# Changing a minibinder against a Bacteroidota acyl-CoA thioesterase

The target is an acyl-CoA thioesterase from Bacteroidota: MSTEGPALPVGLDIAVAWGEQDLFGHVNNVVFFRWMENVRMHFLERVGLLHPRGEQAVSVILASTTCHFKRPVHWPATLHIRTGAVHVGNTSFTLAYRLTDHEGALVAEGTSVQVVYDYDVGRKVPIPASVRAAIATLA

The starting binder is: GRLVIEDIVITGKAKVEREKDEDGKEVLVYTMTPTFKDPKGVEHELNVKIIVDVEAYQDDAEDGSIQPATVFHRIAYYED

A model of the two together, with the target as the first chain:
Amino acid sequence: MSTEGPALPVGLDIAVAWGEQDLFGHVNNVVFFRWMENVRMHFLERVGLLHPRGEQAVSVILASTTCHFKRPVHWPATLHIRTGAVHVGNTSFTLAYRLTDHEGALVAEGTSVQVVYDYDVGRKVPIPASVRAAIATLA
Amino acid sequence: GRLVIEDIVITGKAKVEREKDEDGKEVLVYTMTPTFKDPKGVEHELNVKIIVDVEAYQDDAEDGSIQPATVFHRIAYYED
Repeated sequence: MSTEGPALPVGLDIAVAWGEQDLFGHVNNVVFFRWMENVRMHFLERVGLLHPRGEQAVSVILASTTCHFKRPVHWPATLHIRTGAVHVGNTSFTLAYRLTDHEGALVAEGTSVQVVYDYDVGRKVPIPASVRAAIATLA
Repeated sequence: GRLVIEDIVITGKAKVEREKDEDGKEVLVYTMTPTFKDPKGVEHELNVKIIVDVEAYQDDAEDGSIQPATVFHRIAYYED
């Protein structure tokens, strides 16, 4: 595990639920994507792409998602997931994710590509300048 | 307009290949490109890749058996 990777400034602590395990006695992979989604939503709120109070905003559509499962997780467990931007394009940005257990061991890592999108026009649009600045501030 | 938030659950069948990662470890790589509709009915593709370390998950590594993968995607948009 390298400590020299990109900064991942947004994070969550996760208490694994018994029912998240599958027939093989470890956490189902679909649950990991739900955890990735949850931390992604926190990132979007922090940078101004998710506005729960109805202010005008463009939306984000997910273009790709990748997860590399390195170690199974068994109940009971406490995990930590972190995310941050590792590439920022004109209309899209890439988040990286790291999921670790309570001892800091890497459980899974992944990436996702988000595209800023205007559903009314039906097109991707440039990342708003304020959002781009907020992403840079978090890095 | 009002903010609408919807969860989209995407399932589908994956192509599976056995590969080696950059460290020489065996992995199973699942890829799929499911489609989904946005709130305006427009179809989009999602590229999904799942990589599983074979040694760490040997109890789950079956003879090319493919399990549906579910990926959660949350859509927020403003409704007039």

All structures and binding changes here reflect a model's prediction of each variant's interface, not measurements.

## p.Leu3Glu and p.Asn47Tyr

In the starting binder, the first baseline, Leu3 rests against target Pro52, while Asn47 touches target Ser64 and pairs its backbone with Ala63 and Thr65. What happens when they become glutamate and tyrosine?

Predicted binding is about the same, so the baseline stays. Glu3 has no lasting target contact, and binder Lys40 loses its salt bridge to target Asp120. Tyr47 keeps the asparagine's contacts, probably because backbone pairing depends little on the side chain.

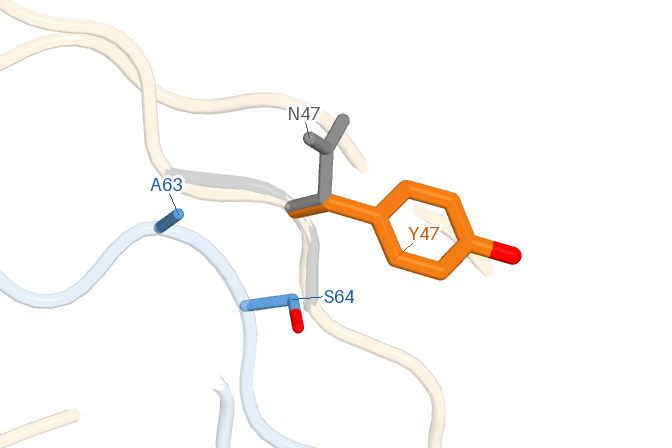
The p.Asn47Tyr change, with the old side chain gray, the new one orange, and target Ala63 and Ser64 blue. Dashes in these pictures mark polar contacts in a single prediction; the discussion ignores those that don't recur across predictions.

## p.Tyr78Leu

Binder Tyr78 lies along the target loop from Gly54 to Ala57 and hydrogen-bonds to the Glu55 backbone. How does leucine compare?

The modelled interaction holds steady, and the change is not kept. Leu78 still touches target Gly54 through Gln56 without the hydrogen bond, suggesting that bond is dispensable. Binder Arg74 also gains a salt bridge to target Glu37.

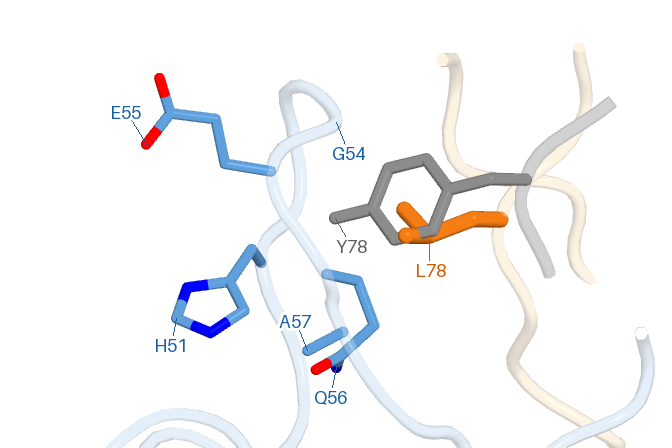
The p.Tyr78Leu change beside target His51 and Gly54 through Ala57.

## p.Asp59Lys and p.Tyr78Arg

This mutant puts arginine at the same Tyr78 and lysine at binder Asp59, a loop residue with no stable target contact. What does the added positive charge do?

There is no clear predicted effect, and neither change is kept. Lys59 stays unengaged, and Arg78 only grazes target Arg53, Gly54 and Glu55, so close packing on this loop seems to matter little.

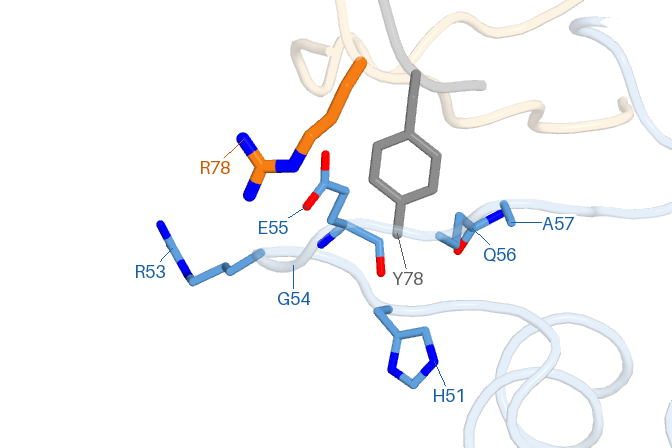
The p.Tyr78Arg change with target His51 and Arg53 through Ala57.

## p.Glu22Lys and p.Val71Pro

Binder Glu22 sits in a loop off the interface, whereas Val71, in strand 6, meets target Phe33 and Thr65. What follows from lysine and proline, respectively?

Binding is predicted to stay level, leaving the baseline in place. Pro71 touches the same residues, perhaps because its ring is compact and nonpolar like valine. Binder Asp53 gains packing on target His68 and Lys70, while the Lys40 salt bridge and binder Arg74's backbone hydrogen bond to target Glu37 disappear.

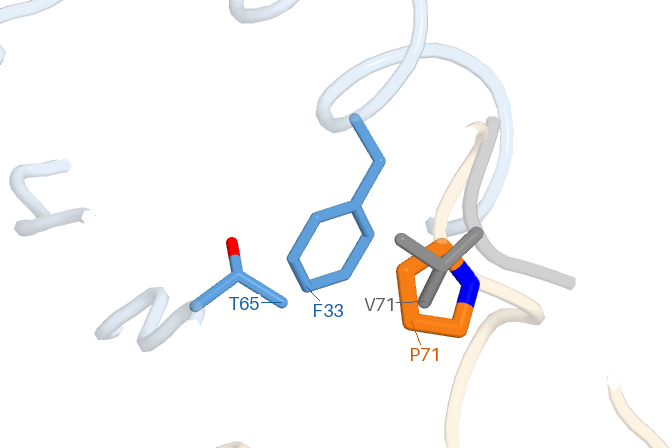
The p.Val71Pro change next to target Phe33 and Thr65.

## p.Asp59Gly

Binder Asp59 has no regular partner on the target. Does a flexible glycine in this loop make a difference?

Predicted binding hardly moves, so aspartate stays. Gly59 also finds no partner, though binder Asp53 now touches target Lys70. As with lysine, the position appears tolerant because it is off the interface.

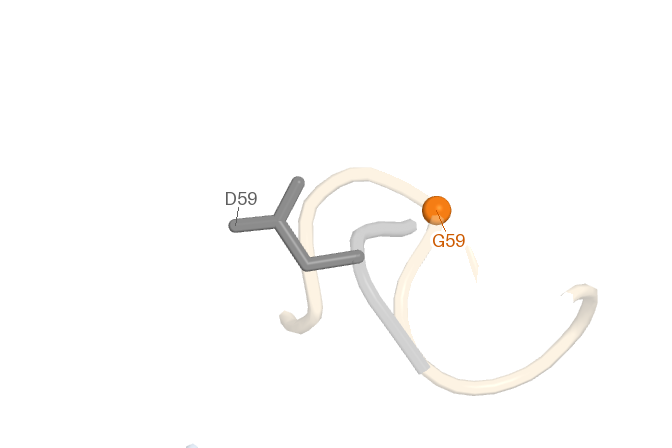
The p.Asp59Gly change, with no target residue near enough to draw.

## p.Leu3Phe

Leu3, in the binder's first strand, contacts target Pro52. What does an aromatic ring do there?

The predicted effect is neutral, and the baseline stands. Phe3 spreads across target Leu50, His51, Pro52 and Gln56. Binder Asp53 reaches target Lys70, and binder Arg74 forms a salt bridge with target Glu37. Since neither adding nor removing contact at position 3 registers, this patch is probably peripheral.

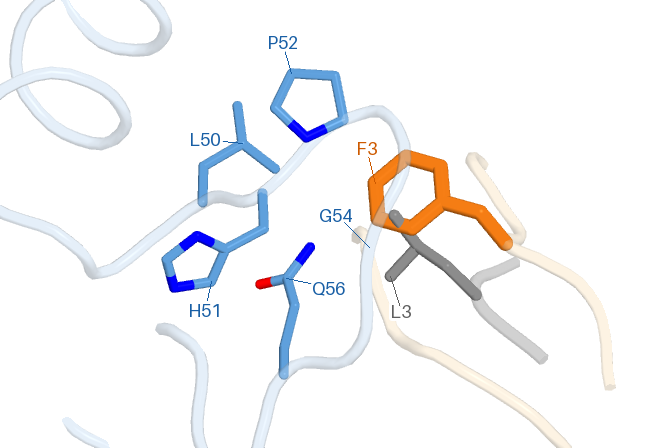
The p.Leu3Phe change among target Leu50, His51, Pro52 and Gln56.

## p.Tyr57Phe and p.Ala61Ile

Binder Tyr57 extends from a loop to target His26, Phe69, Arg71 and Pro72, hydrogen-bonding to the Arg71 backbone. Binder Ala61 has no persistent contact. How do phenylalanine at 57 and isoleucine at 61 fare?

The pair is predicted to strengthen binding, and this mutant becomes the baseline. Phe57 lies against target Phe69, Lys70, Arg71 and Pro72 without the hydrogen bond, while Ile61 remains unengaged. A nonpolar ring may suit that surface, or isoleucine may steady the binder loop, but neither change is tested alone.

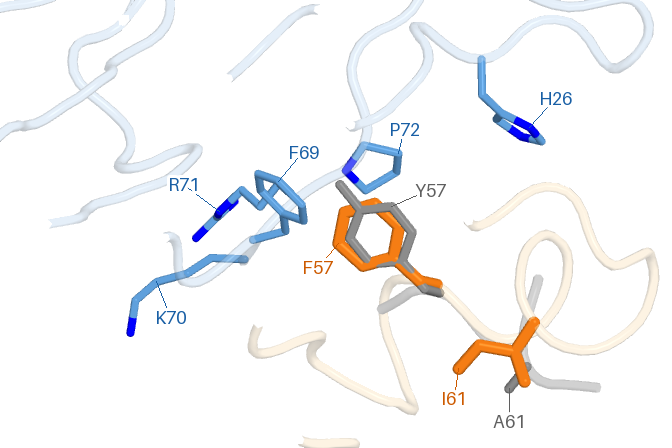
The p.Tyr57Phe and p.Ala61Ile changes with target His26 and Phe69 through Pro72.

## p.Asp63Leu and p.Phe72Arg

In the new baseline, binder Asp63 touches target Phe24, and binder Phe72 leans on the target helix at Phe33 and Arg34. What if they become leucine and arginine?

The modelled interaction gets weaker, and both changes are dropped. Leu63 still meets Phe24, but Arg72 gives up the helix packing and places positive charge near target Arg34. That is the likelier cause, although the mutant does not isolate it.

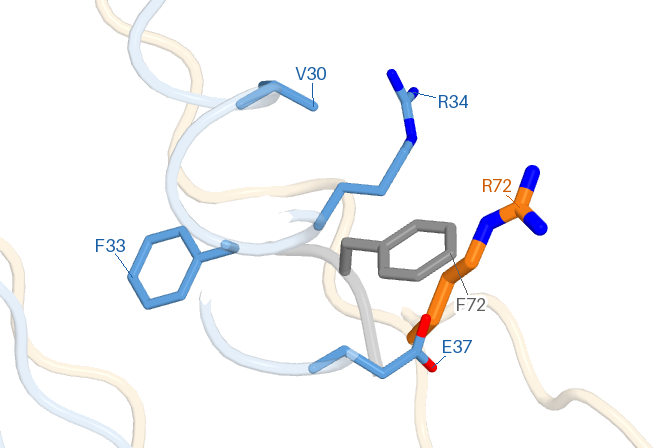
The p.Phe72Arg change facing target Val30, Phe33, Arg34 and Glu37.

## p.Gln67Glu

The backbone of binder loop residue Gln67 hydrogen-bonds to target Asn29. What is the effect of glutamate, similar in shape but charged?

It is predicted to impair binding, so glutamine stays. The backbone bond survives, while binder Arg74 now sits near the likewise positive target Arg34. Repulsion there may contribute, but the local contacts do not explain the loss.

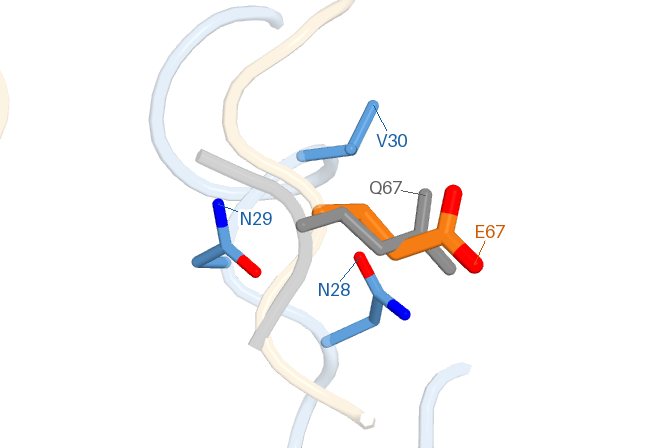
The p.Gln67Glu change near target Asn28, Asn29 and Val30.

## p.Phe36Tyr

Binder Phe36, in strand 4, presses on target Ile61. What comes of adding a hydroxyl?

The result is a predicted loss, and the baseline is retained. Tyr36 trades that packing for a hydrogen bond to the target Leu62 backbone. Binder Pro39 and Lys40 leave target Tyr119, and binder Arg74 loses target Met41 and nears Arg34. A polar group is plausibly a poor substitute for nonpolar contact with Ile61.

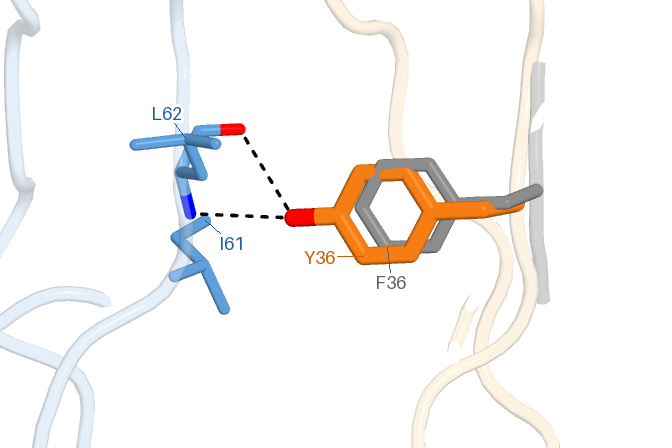
The p.Phe36Tyr change beside target Ile61 and Leu62.

## p.Lys49Gln and p.His73Glu

Binder Lys49 pairs its backbone with target Thr65 and Cys67 and touches Thr66. Binder His73 contacts target Leu62 and hydrogen-bonds to Glu37. How does a mutant with glutamine at 49 and glutamate at 73 behave?

The predicted effect is negative, so neither is kept. Gln49 preserves the lysine's contacts. Glu73 keeps Leu62 but loses the hydrogen bond, and binder Val71 leaves target Phe33. An acid may be a poor neighbor for Glu37, though either change could contribute.

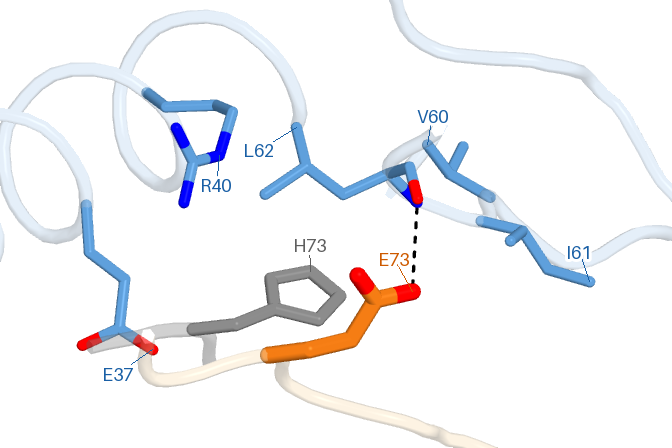
The p.His73Glu change with target Glu37, Arg40 and Val60 through Leu62.

## p.Val71Met

Binder Val71 touches target Phe33 in this baseline. What does the longer methionine do?

It is predicted to weaken binding and is discarded. Met71 reaches target Phe33 and Thr65, but binder Ser65, Thr70 and Arg74 lose target Phe24, Val30 and Met41, respectively. Given that proline is tolerated in the earlier baseline, this site may only have room for a compact residue.

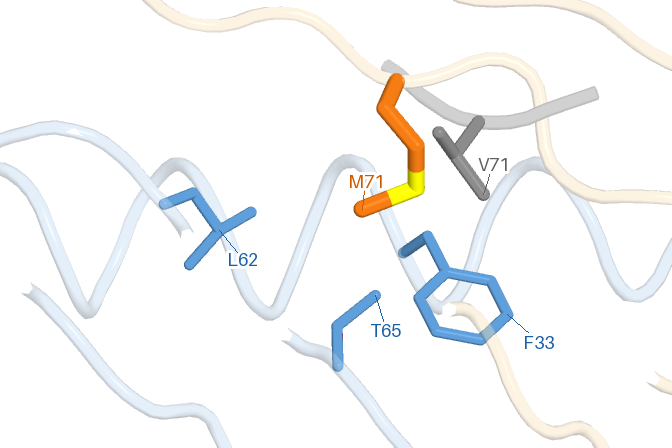
The p.Val71Met change with target Phe33, Leu62 and Thr65, the old binder overlaid on the new pose.

## p.Gln67Ser

Binder Gln67 bonds to target Asn29 through its backbone. Does shortening the side chain to serine matter?

Modelled binding weakens, and the baseline holds. Ser67 keeps the bond, while binder Arg74 loses contact with target Met41. Both replacements at 67 preserve the local contact, so the preference for glutamine remains unexplained.

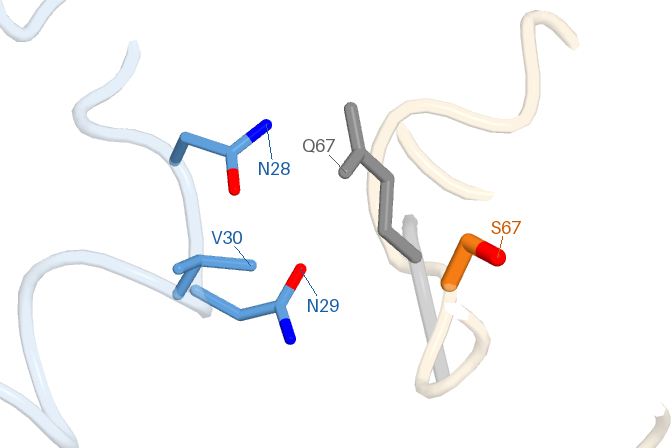
The p.Gln67Ser change alongside target Asn28, Asn29 and Val30.

## p.Lys40Arg

From a binder loop, Lys40 touches target Tyr119 and forms a salt bridge with Asp120. How does arginine, with the same charge, compare?

A predicted loss follows, so lysine remains. Arg40 touches Tyr119 and hydrogen-bonds to its backbone, but lacks the salt bridge. Earlier mutants lose that bridge at no evident cost, so arginine's bulkier end may matter more.

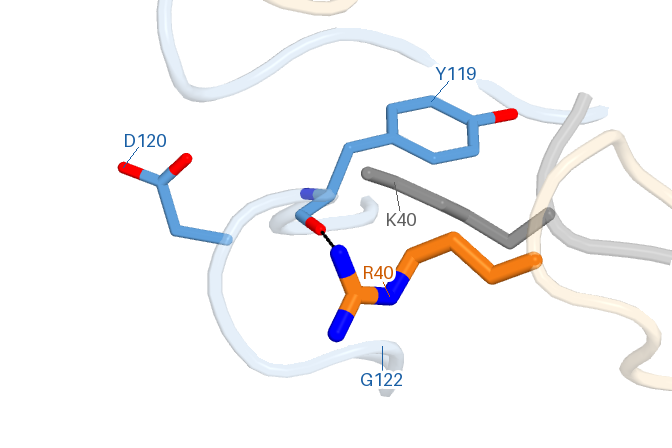
The p.Lys40Arg change by target Tyr119, Asp120 and Gly122.

## p.Ser65Asp

Binder Ser65 sits in a loop against target Phe24. What happens with aspartate?

The modelled interaction becomes weaker, and the change is left behind. Asp65 has no stable contact, binder Asp63 also leaves Phe24, and binder Gln67 and Arg74 lose target Asn29 and Met41, respectively. Extra negative charge beside an aromatic surface may displace the loop.

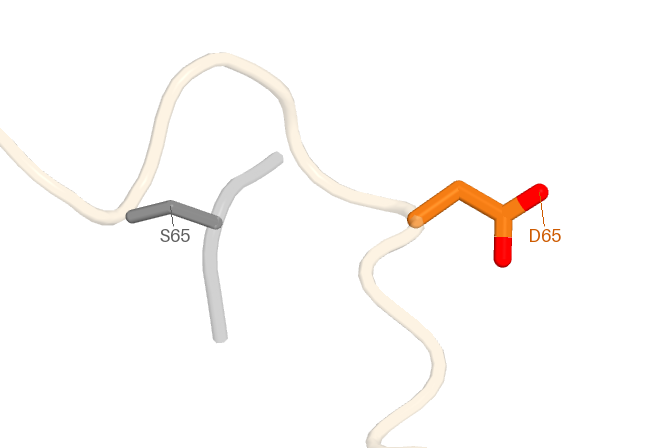
The p.Ser65Asp change, with the old binder overlaid on the new pose and no target residue close enough to show.

## p.Ala69Val

Binder Ala69, in strand 6, makes no consistent target contact. What does valine bring?

The change is predicted to improve binding and joins the baseline. Val69 still has no steady partner, but binder Asp53, Ile66 and Tyr77 gain packing on target His68, Asn29 and Ala57, respectively. Binder Pro39 and Lys40 release target Tyr119, and binder Asp63 releases target Phe24. Valine favors strand conformations, so it may act indirectly by shaping the binder.

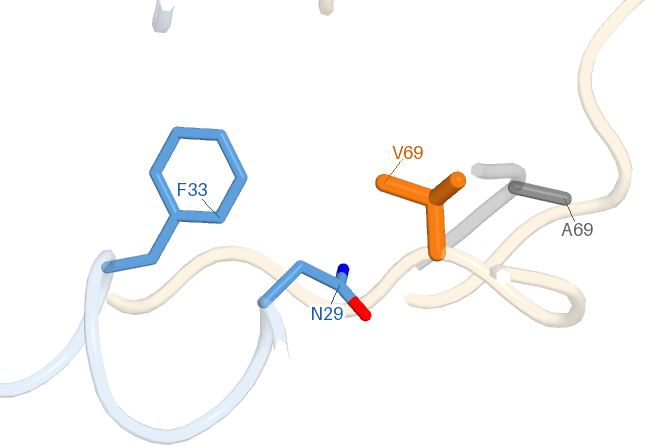
The p.Ala69Val change with target Asn29 and Phe33.

## p.Asn47Thr and p.Ile75Val

Binder Asn47 pairs with the target backbone at Ala63 and Thr65 and touches Ser64, while binder Ile75 rests on target Tyr119. What results from threonine at 47 and valine at 75?

The predicted loss is large, and neither change is kept. Thr47 retains the contacts, but Val75 only brushes Tyr119. Binder Phe36 loses target Ile61, and binder Asp53 loses its packing on target His68 and Lys70. Since position 47 accepts tyrosine in an earlier mutant, the shorter side chain at 75 is the likelier cause, though this is unproven.

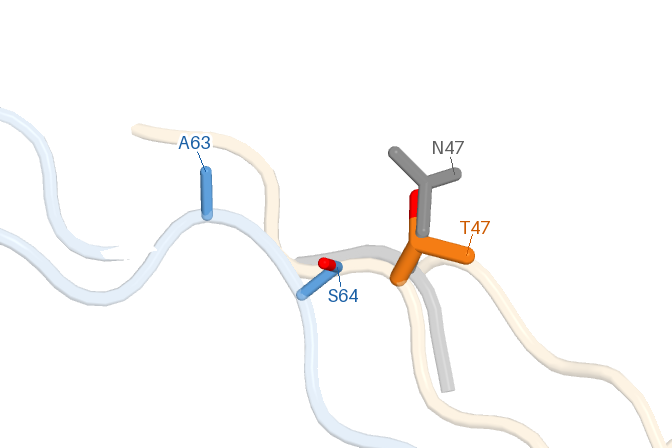
The p.Asn47Thr change opposite target Ala63 and Ser64.

## The design with p.Tyr57Phe, p.Ala61Ile and p.Ala69Val

The best design carries these three changes. It is predicted to bind far better than the starting binder, and its interface is modelled with confidence.

Its sequence is: GRLVIEDIVITGKAKVEREKDEDGKEVLVYTMTPTFKDPKGVEHELNVKIIVDVEAFQDDIEDGSIQPVTVFHRIAYYED

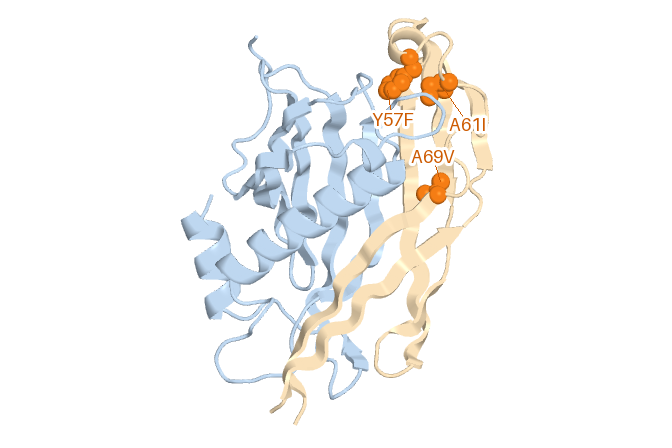
The final complex, with the target pale blue, the binder pale orange and the changed side chains as orange spheres.

## What this target wants from a binder

The predictions favor a binder strand that pairs with target Ala63 through Phe69, using the backbone at binder positions 47, 49, 51 and 53. Between these, nonpolar Leu46, Val48 and Ile50 supply packing.

Around that strand, they favor phenylalanine at binder position 36 against target Ile61 and a compact residue at 71 against target Phe33. Paired changes suggest, less certainly, phenylalanine at 57 near target Pro72, phenylalanine at 72 on the target helix, histidine at 73 and isoleucine at 75 against target Tyr119. Support without direct contact also appears useful, from binder Val69 and possibly Ile61. Binder positions 3, 59 and 78 accept varied side chains with little predicted effect.

The predictions disfavor tyrosine at binder position 36, arginine at 40, aspartate at 65, glutamate or serine at 67, and methionine at 71. More tentatively, they argue against shortening binder Ile75, against positive charge at 72 beside target Arg34, and against negative charge at 73 near target Glu37.